User: How does a nanobody grip a site made of exposed strands and a polar loop, where charged side chains sit among a few greasy ones? The target is a MaoC-like domain-containing protein from the Patescibacteria group.

Target: MKFEDINVGYETEPVLCSFSEEDIKAFAKLSGDQSPLHLDDGFARTKGYKGRLAHGLLVASKFSYLVGMVIPGKDSLYLSQNLNFHRPILAGEKFKVKGTVVSKSESTKIVEIKMEIFDSEGRVAVEGRALVKII

Starting nanobody: QVQLQESGGGLVQAGGSLRLSCAASGYTFSDLIMGWYRQAPGKEREFVAAIFPSGSTVYADSVKGRFTISRDNAKNTVYLQMNSLKPEDTAVYYCAAEHGRSSTKVYWGQGTQVTVSS

Predicted structure:
């Protein structure tokens, strides 16, 4: 999207996502985070979870999809992202990813985007804000 | 309409520090995107730093690690802490404000001179 076409209040359509056990294993290898919380259902259950958890940063990686592919898309530079992790996402759990434009700066060509991930029960699992420059 | 007044400029030796302030009035300060720009003689005005209502900050590459923007919403003031100053930081520094949510207008202060001697 061009800077002038981005309006404050714009919401992306929620995107339905999930990560398989195979996806989680791949991220564990790539990131080096081999914690059994993410790789072993039995271990996760001993900690009170229904099964293994996707890594918080793997789940949040869908915010990169929003920036790079949806809003603003190409011709953008991802400048910053803060993250708060409220609830885990299980392997195979369906979740939704949404972005909302909350402000834009004419002088810098920077857009501030509120980003949210909702778990399968509709509760906020991950949220944060991004600054993205339109180049 | 937003009115902006910069202060804290002056003459400083290379390697030294200065703190610029910008007092804002005429709008709800906590909703503003605040920024600092600078203009050296014979050059175009260039971006230095900005701070969003969320507290998120952005810096020009030339000042990263040396300058810090901050805001005090109770005092309606934005600050620029400038450390490890270099002669190339010599410029008039301007405070800028934008409503971000509802207006495309950028409000500018009158500027404060910063001179860094070698």
């Amino acid at each position: 999207m061009k800077f002038e076409d981005i309006n404050v209040g714009y919401e992306t359509e929620p995107v339905l996502c999930s990560f398989s056990e195979e996806d989680i294993k791949a991220f564990a290898k790539l990131s080096g985070d081999q914690s059994p919380l993410h790789l072993d259902d039995g271990f996760a259950r001993t900690k009170g979870y229904k099964g293994r958890l996707a890594h918080g940063l793997l789940v949040a990686s869908k915010f990169s999809y929003l920036v790079g592919m949806v809003i603003p898309g190409k011709d953008s530079l991802y400048l910053s992202q803060n993250l708060n992790f409220h609830r885990p996402i299980l392997a195979g759990e369906k979740f939704k990813v949404k972005g909302t434009v909350v402000s834009k700066s004419e002088s810098t060509k920077i857009v501030e985007i509120k980003m949210e991930i909702f778990d399968s029960e509709g509760r906020v699992a991950v949220e944060g804000r991004a600054l993205v420059k339109i180049i | 309409q937003v009115q902006l007044q910069e202060s804290g400029g002056g003459l400083v030796q290379a390697g030294g520090s200065l703190r610029l302030s910008c007092a804002a009035s005429g709008y709800t300060f906590s909703d503003l995107i605040m920024g600092w720009y600078r203009q050296a003689p014979g050059k175009e005005r260039e971006f230095v730093a900005a701070i969003f209502p969320s507290g998120s900050t952005v810096y020009a590459d030339s000042v990263k690690g040396r300058f810090t923007i901050s805001r005090d919403n109770a005092k309606n003031t934005v600050y620029l802490q400038m450390n490890s100053l270099k002669p190339e930081d010599t410029a008039v520094y301007y405070c800028a404000a934008e409503h971000g949510r509802s207006s495309t207008k950028v409000y500018w202060g009158q500027g404060t001179q910063v001179t860094v001697s070698s």

Advisor: It has to cover the greasy side chains while finding partners for the polar groups it takes away from water. All structures and outcomes here come from prediction, with nothing measured. Numbering runs sequentially along each chain, not by an antibody scheme. Each mutant is compared with the parent, the best design so far.

User: In the binder's CDR3, Gly100 makes a backbone-to-backbone hydrogen bond with target Lys104. Does Gly100→His improve binding?

Advisor: Yes, predicted binding improves, and this becomes the parent. Histidine keeps that bond, packs against target Ser103, and hydrogen-bonds to both Ser103 and the Val102 backbone. Its polar ring probably finds partners that glycine cannot reach. Elsewhere, binder Phe52, Ser56 and Arg101 gain contacts.

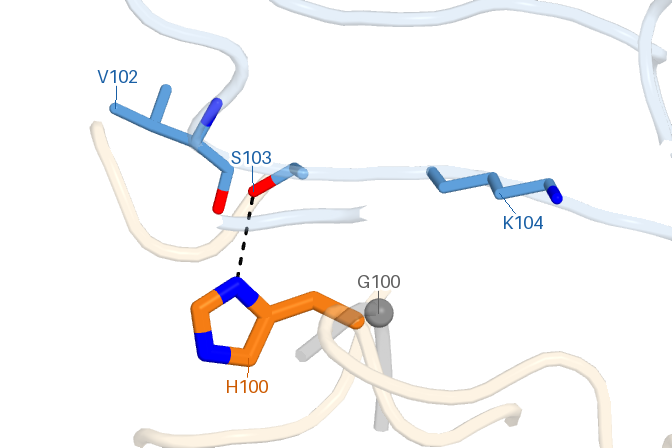
Gly100→His beside target Val102, Ser103 and Lys104, with the old side chain gray, the new one orange and the target blue. These views use one predicted model apiece and draw its polar contacts as dashes; the text goes by what most predictions agree on, which may be fewer bonds.

User: Ser56 in CDR2 hydrogen-bonds to target Glu112 and touches Leu131, while CDR3's Thr104 grazes target Glu106. Is Ser56→Met with Thr104→Ser a stronger binder?

Advisor: Yes, it is predicted to be stronger, and both swaps carry forward. Methionine gives up the hydrogen bond but lies across target Glu112, Arg129, Ala130 and Leu131; binder Ser104 remains peripheral. The broader packing is a plausible cause, though neither swap is tested alone.

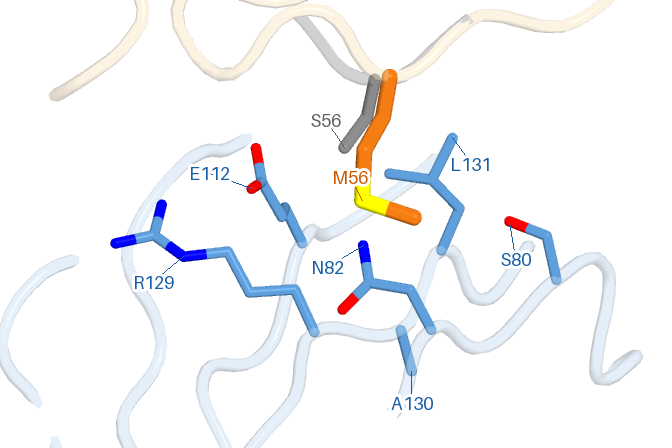
Ser56→Met with target Glu112, Arg129, Ala130 and Leu131.

User: Consider Ser54→Asn, Val58→Ser, His100→Thr and Ser104→Asp. In CDR2, Ser54 hydrogen-bonds to target Glu112 and Val58 rests on Ile110. His100 holds the target's Val102–Lys104 stretch, and Ser104 skims Glu106. Do these swaps raise, lower or preserve binding?

Advisor: They lower predicted binding sharply, leaving no reliable pose. Losing the histidine ring or placing an acid near target Glu106 could hurt, but the four swaps cannot be separated.

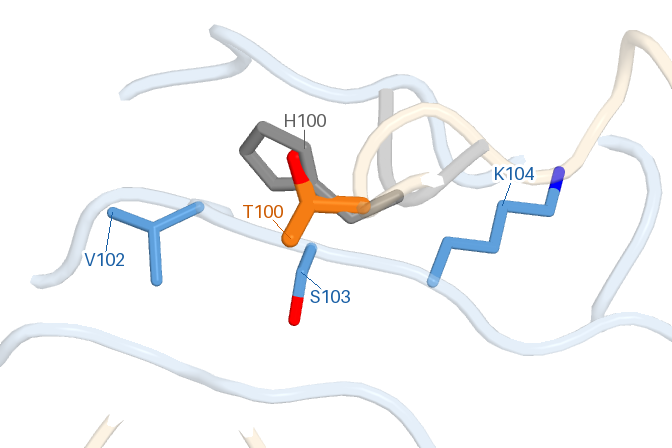
His100→Thr beside target Val102, Ser103 and Lys104.

User: What would you expect from Phe52→Trp, Thr57→Val, Glu98→Gln and Arg101→Gln? In CDR2, Phe52 covers target Ser103, Ser105, Ile110, Glu112 and Leu131, and Thr57 brushes Leu131. In CDR3, Glu98 hydrogen-bonds to the target's Ser105–Ser107 segment, and Arg101 leans on Val8.

Advisor: Probably much weaker binding, as the model cannot place this mutant with confidence. Tryptophan may be too bulky, and glutamine lacks the charge that suits a cluster of hydrogen-bond donors, but neither is singled out.

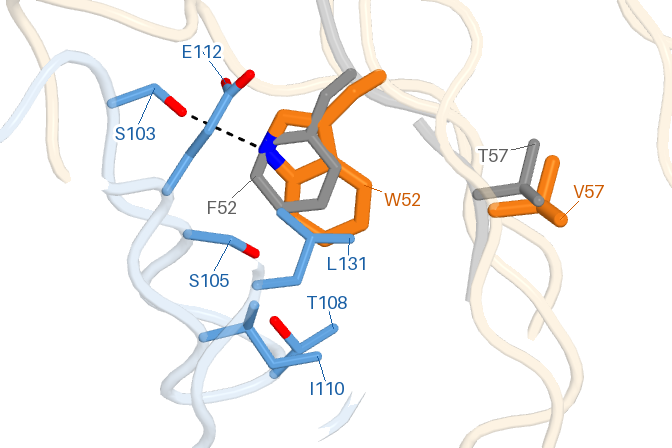
Phe52→Trp and Thr57→Val near target Ser105, Ile110, Glu112 and Leu131.

User: Assess whether Thr57→Ile, Arg101→Lys, Ser102→Gly and Ser103→Ala damage binding. Thr57 brushes target Leu131, Arg101 rests on Val8, and the two CDR3 serines have no lasting contact.

Advisor: They don't; predicted binding improves, and all four enter the parent. Ile57 still brushes target Leu131 and Lys101 still meets Val8. Gly102 now grazes target Val8 and Lys104, and Ala103 grazes Glu106. Such light contacts explain little, though the loop may settle more easily.

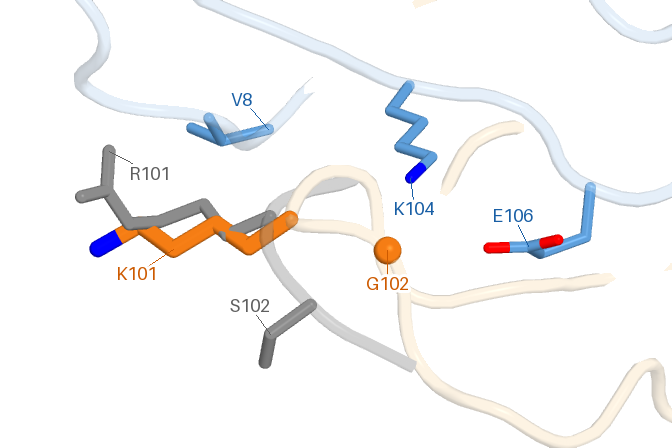
Arg101→Lys and Ser102→Gly near target Val8, Lys104 and Glu106.

User: In this parent, Met56 lies against target Arg129, Ala130 and Leu131. What consequence does Met56→Phe have?

Advisor: Modelled binding becomes much weaker. The ring touches target Glu112, Arg129 and Leu131 but misses Ala130. That modest shift hardly accounts for the drop; perhaps a flexible chain follows this surface better than a rigid ring.

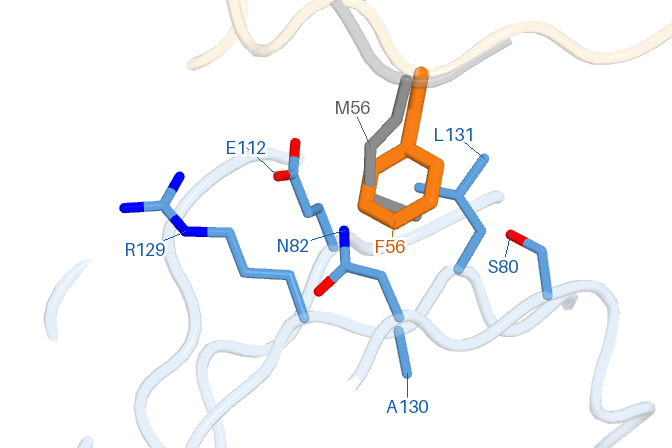
Met56→Phe with target Glu112, Arg129, Ala130 and Leu131.

User: His100 hydrogen-bonds to target Val102, Ser103 and Lys104. Does His100→Pro improve on the parent?

Advisor: No, predicted binding declines steeply. Proline retains the backbone bond to target Lys104 and packs on Ser103, but loses the other hydrogen bonds. Binder Phe52 also leaves target Ser103, and Val106 leaves Ser107. Filling this space apparently cannot replace histidine's polar contacts.

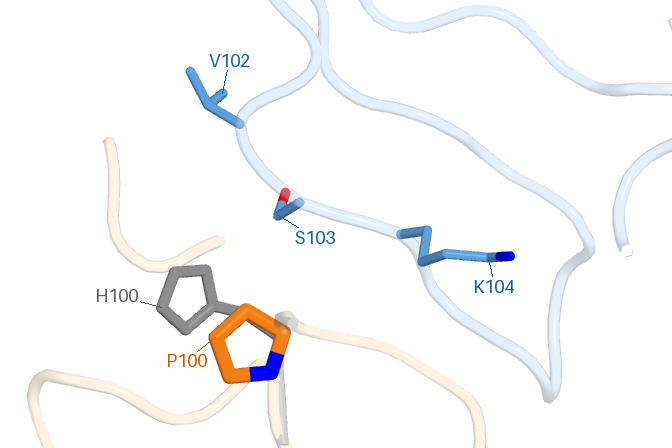
His100→Pro beside target Val102, Ser103 and Lys104.

User: Is a mutant with Ile33→Val, Ser54→Ile, Ile57→Val and Gly102→Leu stronger? CDR1's Ile33 sits against target Ser105, and Ser54 bonds to Glu112. Ile57 lightly touches target Leu131, as Gly102 does Val8 and Lys104.

Advisor: No, it is predicted to be far weaker, with no dependable pose. Isoleucine at 54 cannot hydrogen-bond to the target's carboxylate, which may matter, but the other swaps could contribute.

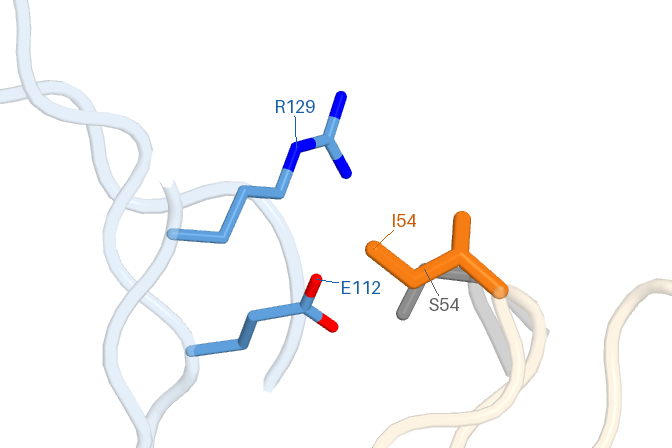
Ser54→Ile near target Glu112 and Arg129.

User: Consider His99→Pro, His100→Ser, Gly102→Tyr and Ala103→Ser, all in CDR3. His100 grips target Val102–Lys104, while the others only skim target Lys104, Val8 or Glu106. Does binding rise, fall or hold?

Advisor: It falls a long way in the prediction. Ser100 keeps only the backbone bond to target Lys104, Pro99 still skims that residue, and Tyr102 finds no steady partner. Binder Ser103 gains a hydrogen bond to target Glu106, while Phe52 loses target Ser103. The new bond seemingly cannot offset the losses.

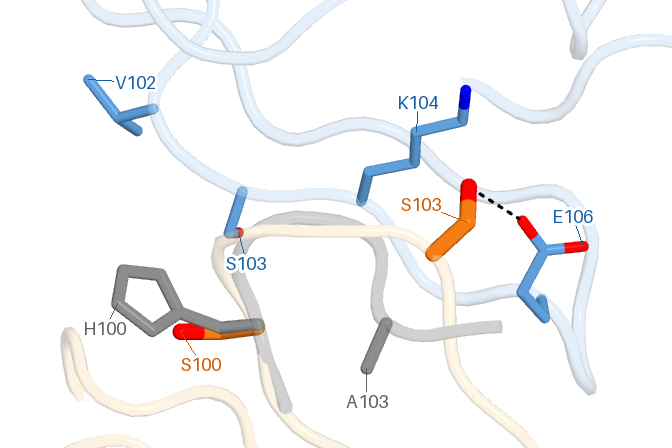
His100→Ser and Ala103→Ser with target Val102, Ser103, Lys104 and Glu106.

User: Glu98 hydrogen-bonds to target Ser105 and Ser107 and to the backbone of Glu106 and Ser107. What would you expect Glu98→Lys to do?

Advisor: Probably weaken binding severely; no trustworthy pose emerges. A carboxylate can accept hydrogen bonds from hydroxyls and backbone amides together, whereas lysine's charged tip only donates. This lone swap suggests that the target loop needs an acceptor.

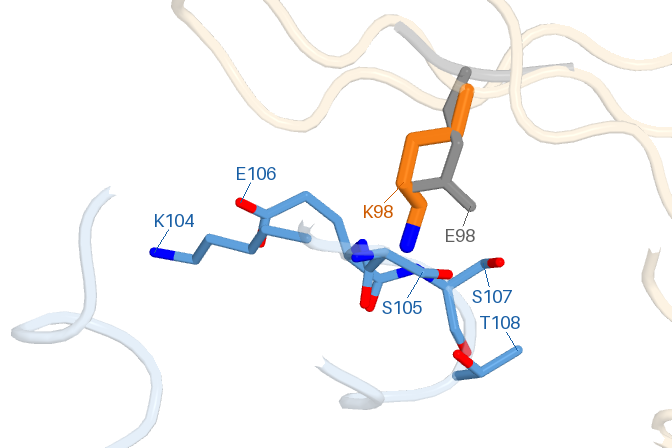
Glu98→Lys, overlaid on the parent's pose, beside target Ser105, Glu106 and Ser107.

User: Assess whether His100→Gly, Lys101→Arg, Gly102→Ser and Ala103→Ser, all starting residues restored, damage binding. His100 holds target Val102–Lys104, Lys101 rests on Val8, and the other two graze Val8, Lys104 or Glu106.

Advisor: They do; predicted binding suffers greatly. Gly100 retains just the backbone bond, Arg101 only brushes target Val8 and Val102, and neither serine makes steady contact. Phe52 again loses target Ser103. This fits histidine being important, although the swaps act together.

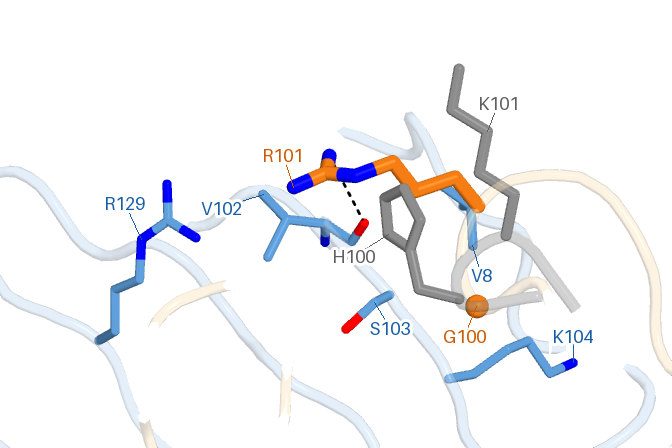
His100→Gly and Lys101→Arg near target Val8, Val102, Ser103 and Lys104.

User: Pro53 in CDR2 just reaches target Ser103, and Lys101 contacts Val8. What consequence do Pro53→Gly and Lys101→Tyr have?

Advisor: Computed binding becomes weaker. Tyrosine still packs against target Val8, but Gly53 has no lasting contact, and binder His100 loses its hydrogen bonds to target Val102 and Ser103. A looser CDR2 or a bulkier neighbor may unsettle the histidine.

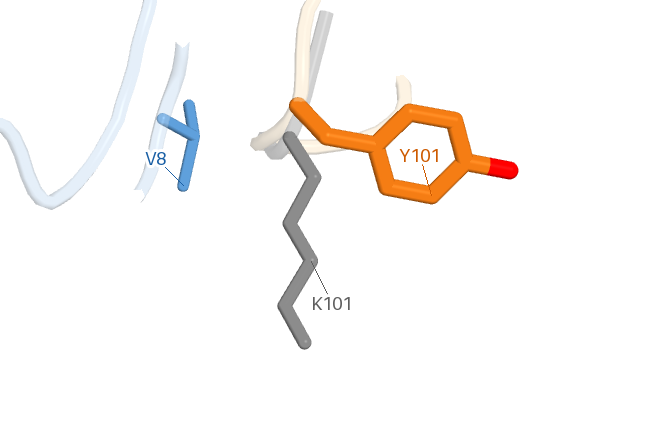
Lys101→Tyr beside target Val8.

User: Phe52 covers target Ser103, Ser105, Ile110 and Leu131, and Ser54 bonds to Glu112. Does Phe52→Asn with Ser54→Ala improve binding?

Advisor: No, predicted binding declines heavily, and the pose becomes uncertain. The pair removes both a broad nonpolar cover and a hydroxyl partner for the target's acid. Either loss could be responsible.

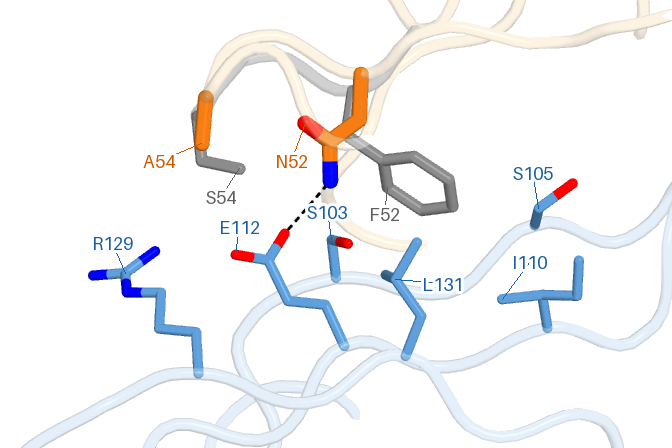
Phe52→Asn and Ser54→Ala near target Ser105, Ile110, Glu112 and Leu131.

User: Val58 rests against target Ile110. Is Val58→Ala a stronger binder?

Advisor: No, it is predicted to bind about as well, so the parent keeps valine. Alanine only brushes target Ile110 and Leu131. Valine's extra packing probably adds little, perhaps because binder Phe52 also covers both residues.

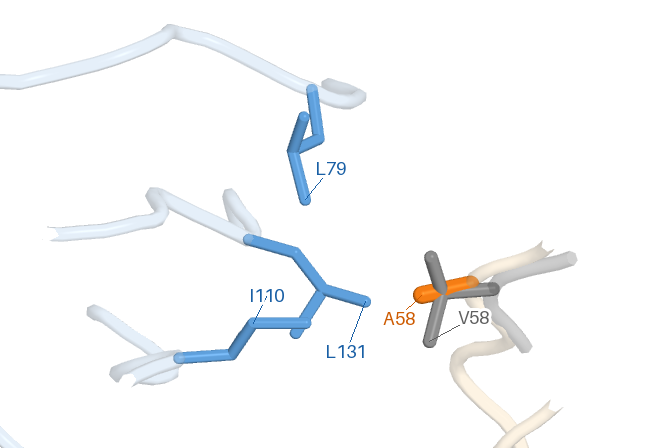
Val58→Ala near target Leu79, Ile110 and Leu131.

User: Consider Ser54→Leu with Glu98→Asp. Ser54 bonds to target Glu112, and Glu98 to the Ser105–Ser107 segment. Do they raise, lower or preserve binding?

Advisor: They lower predicted binding greatly. Leucine loses the bond to target Glu112 and merely grazes Arg129. Aspartate still bonds to target Ser105 and Ser107 but misses the Glu106 backbone, and binder His100 stops packing on target Ser103. The shorter acid, the missing hydroxyl or both may be at fault.

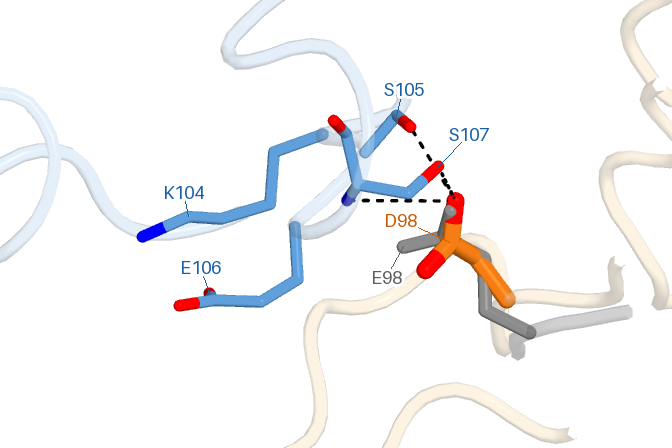
Glu98→Asp beside target Ser105, Glu106 and Ser107.

User: What would you expect from Met56→Phe, Val58→Leu, Lys101→Arg and Gly102→Pro? Met56 spans target Arg129–Leu131, Val58 meets Ile110, Lys101 meets Val8, and Gly102 skims Val8 and Lys104.

Advisor: Probably far weaker binding, with no convincing pose. Met56→Phe is already very costly alone in the predictions and may be enough, so little can be said about the rest.

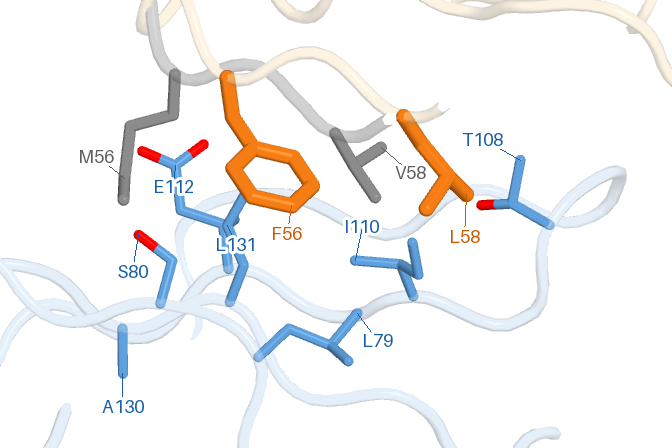
Met56→Phe and Val58→Leu near target Ile110, Glu112, Ala130 and Leu131.

User: Ile33 packs against target Ser105. Assess whether Ile33→Asn damages binding.

Advisor: It does; modelled binding suffers. Asparagine trades that packing for a hydrogen bond to the target's Lys104 backbone, while binder Glu98 gains contact with target Glu106. The new bond probably fails to repay the lost packing and the cost of taking an amide out of water.

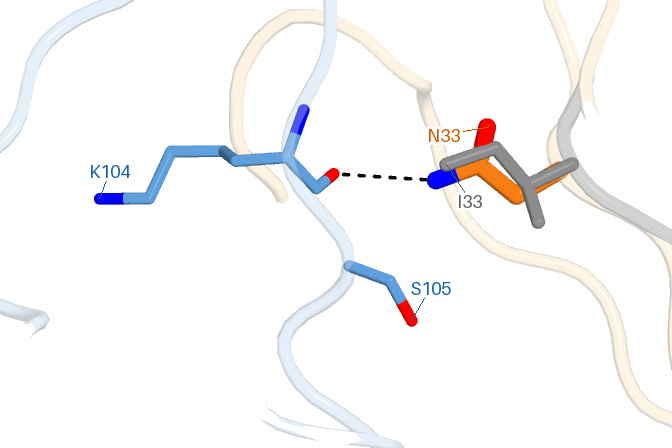
Ile33→Asn beside target Lys104 and Ser105.

User: Which design is best overall, and what does this target want?

Advisor: The best carries Ser56→Met, Thr57→Ile, Gly100→His, Arg101→Lys, Ser102→Gly, Ser103→Ala and Thr104→Ser. It is predicted to bind far better than the start, with a confidently modelled interface.

Final nanobody: QVQLQESGGGLVQAGGSLRLSCAASGYTFSDLIMGWYRQAPGKEREFVAAIFPSGMIVYADSVKGRFTISRDNAKNTVYLQMNSLKPEDTAVYYCAAEHHKGASKVYWGQGTQVTVSS

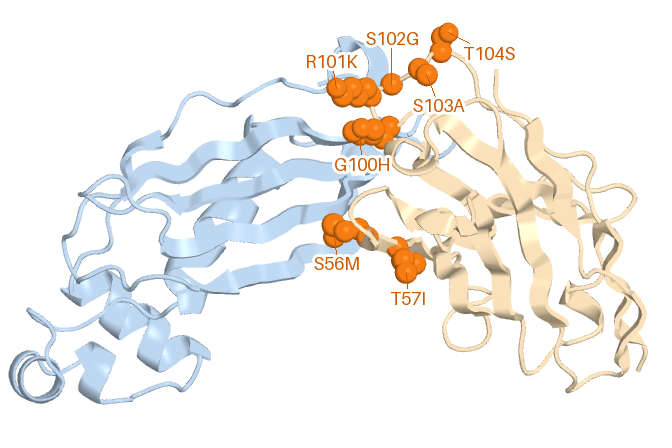
The whole final complex, with the target pale blue, the binder pale orange and the side chains that differ from the start as orange spheres.

Advisor: The predictions favor two polar anchors in CDR3: glutamate at 98 to accept hydrogen bonds from target Ser105–Ser107, and histidine at 100 to engage target Val102–Lys104. They also favor flexible methionine at 56 across target Arg129–Leu131 and nonpolar isoleucine at 33 against target Ser105.

Phenylalanine at 52 over target Ile110 and Leu131, and a small hydroxyl at 54 for target Glu112, look worth keeping, though they change only alongside other swaps. Framework Tyr37 and Phe47 contact target Ser107 and Thr108 but go untested. Position 58 tolerates alanine.

The predictions disfavor lysine at 98, proline or glycine at 100, phenylalanine at 56 and asparagine at 33. Across the site, they favor hydrogen bonds along the target's polar stretch, backed by packing that follows its shape.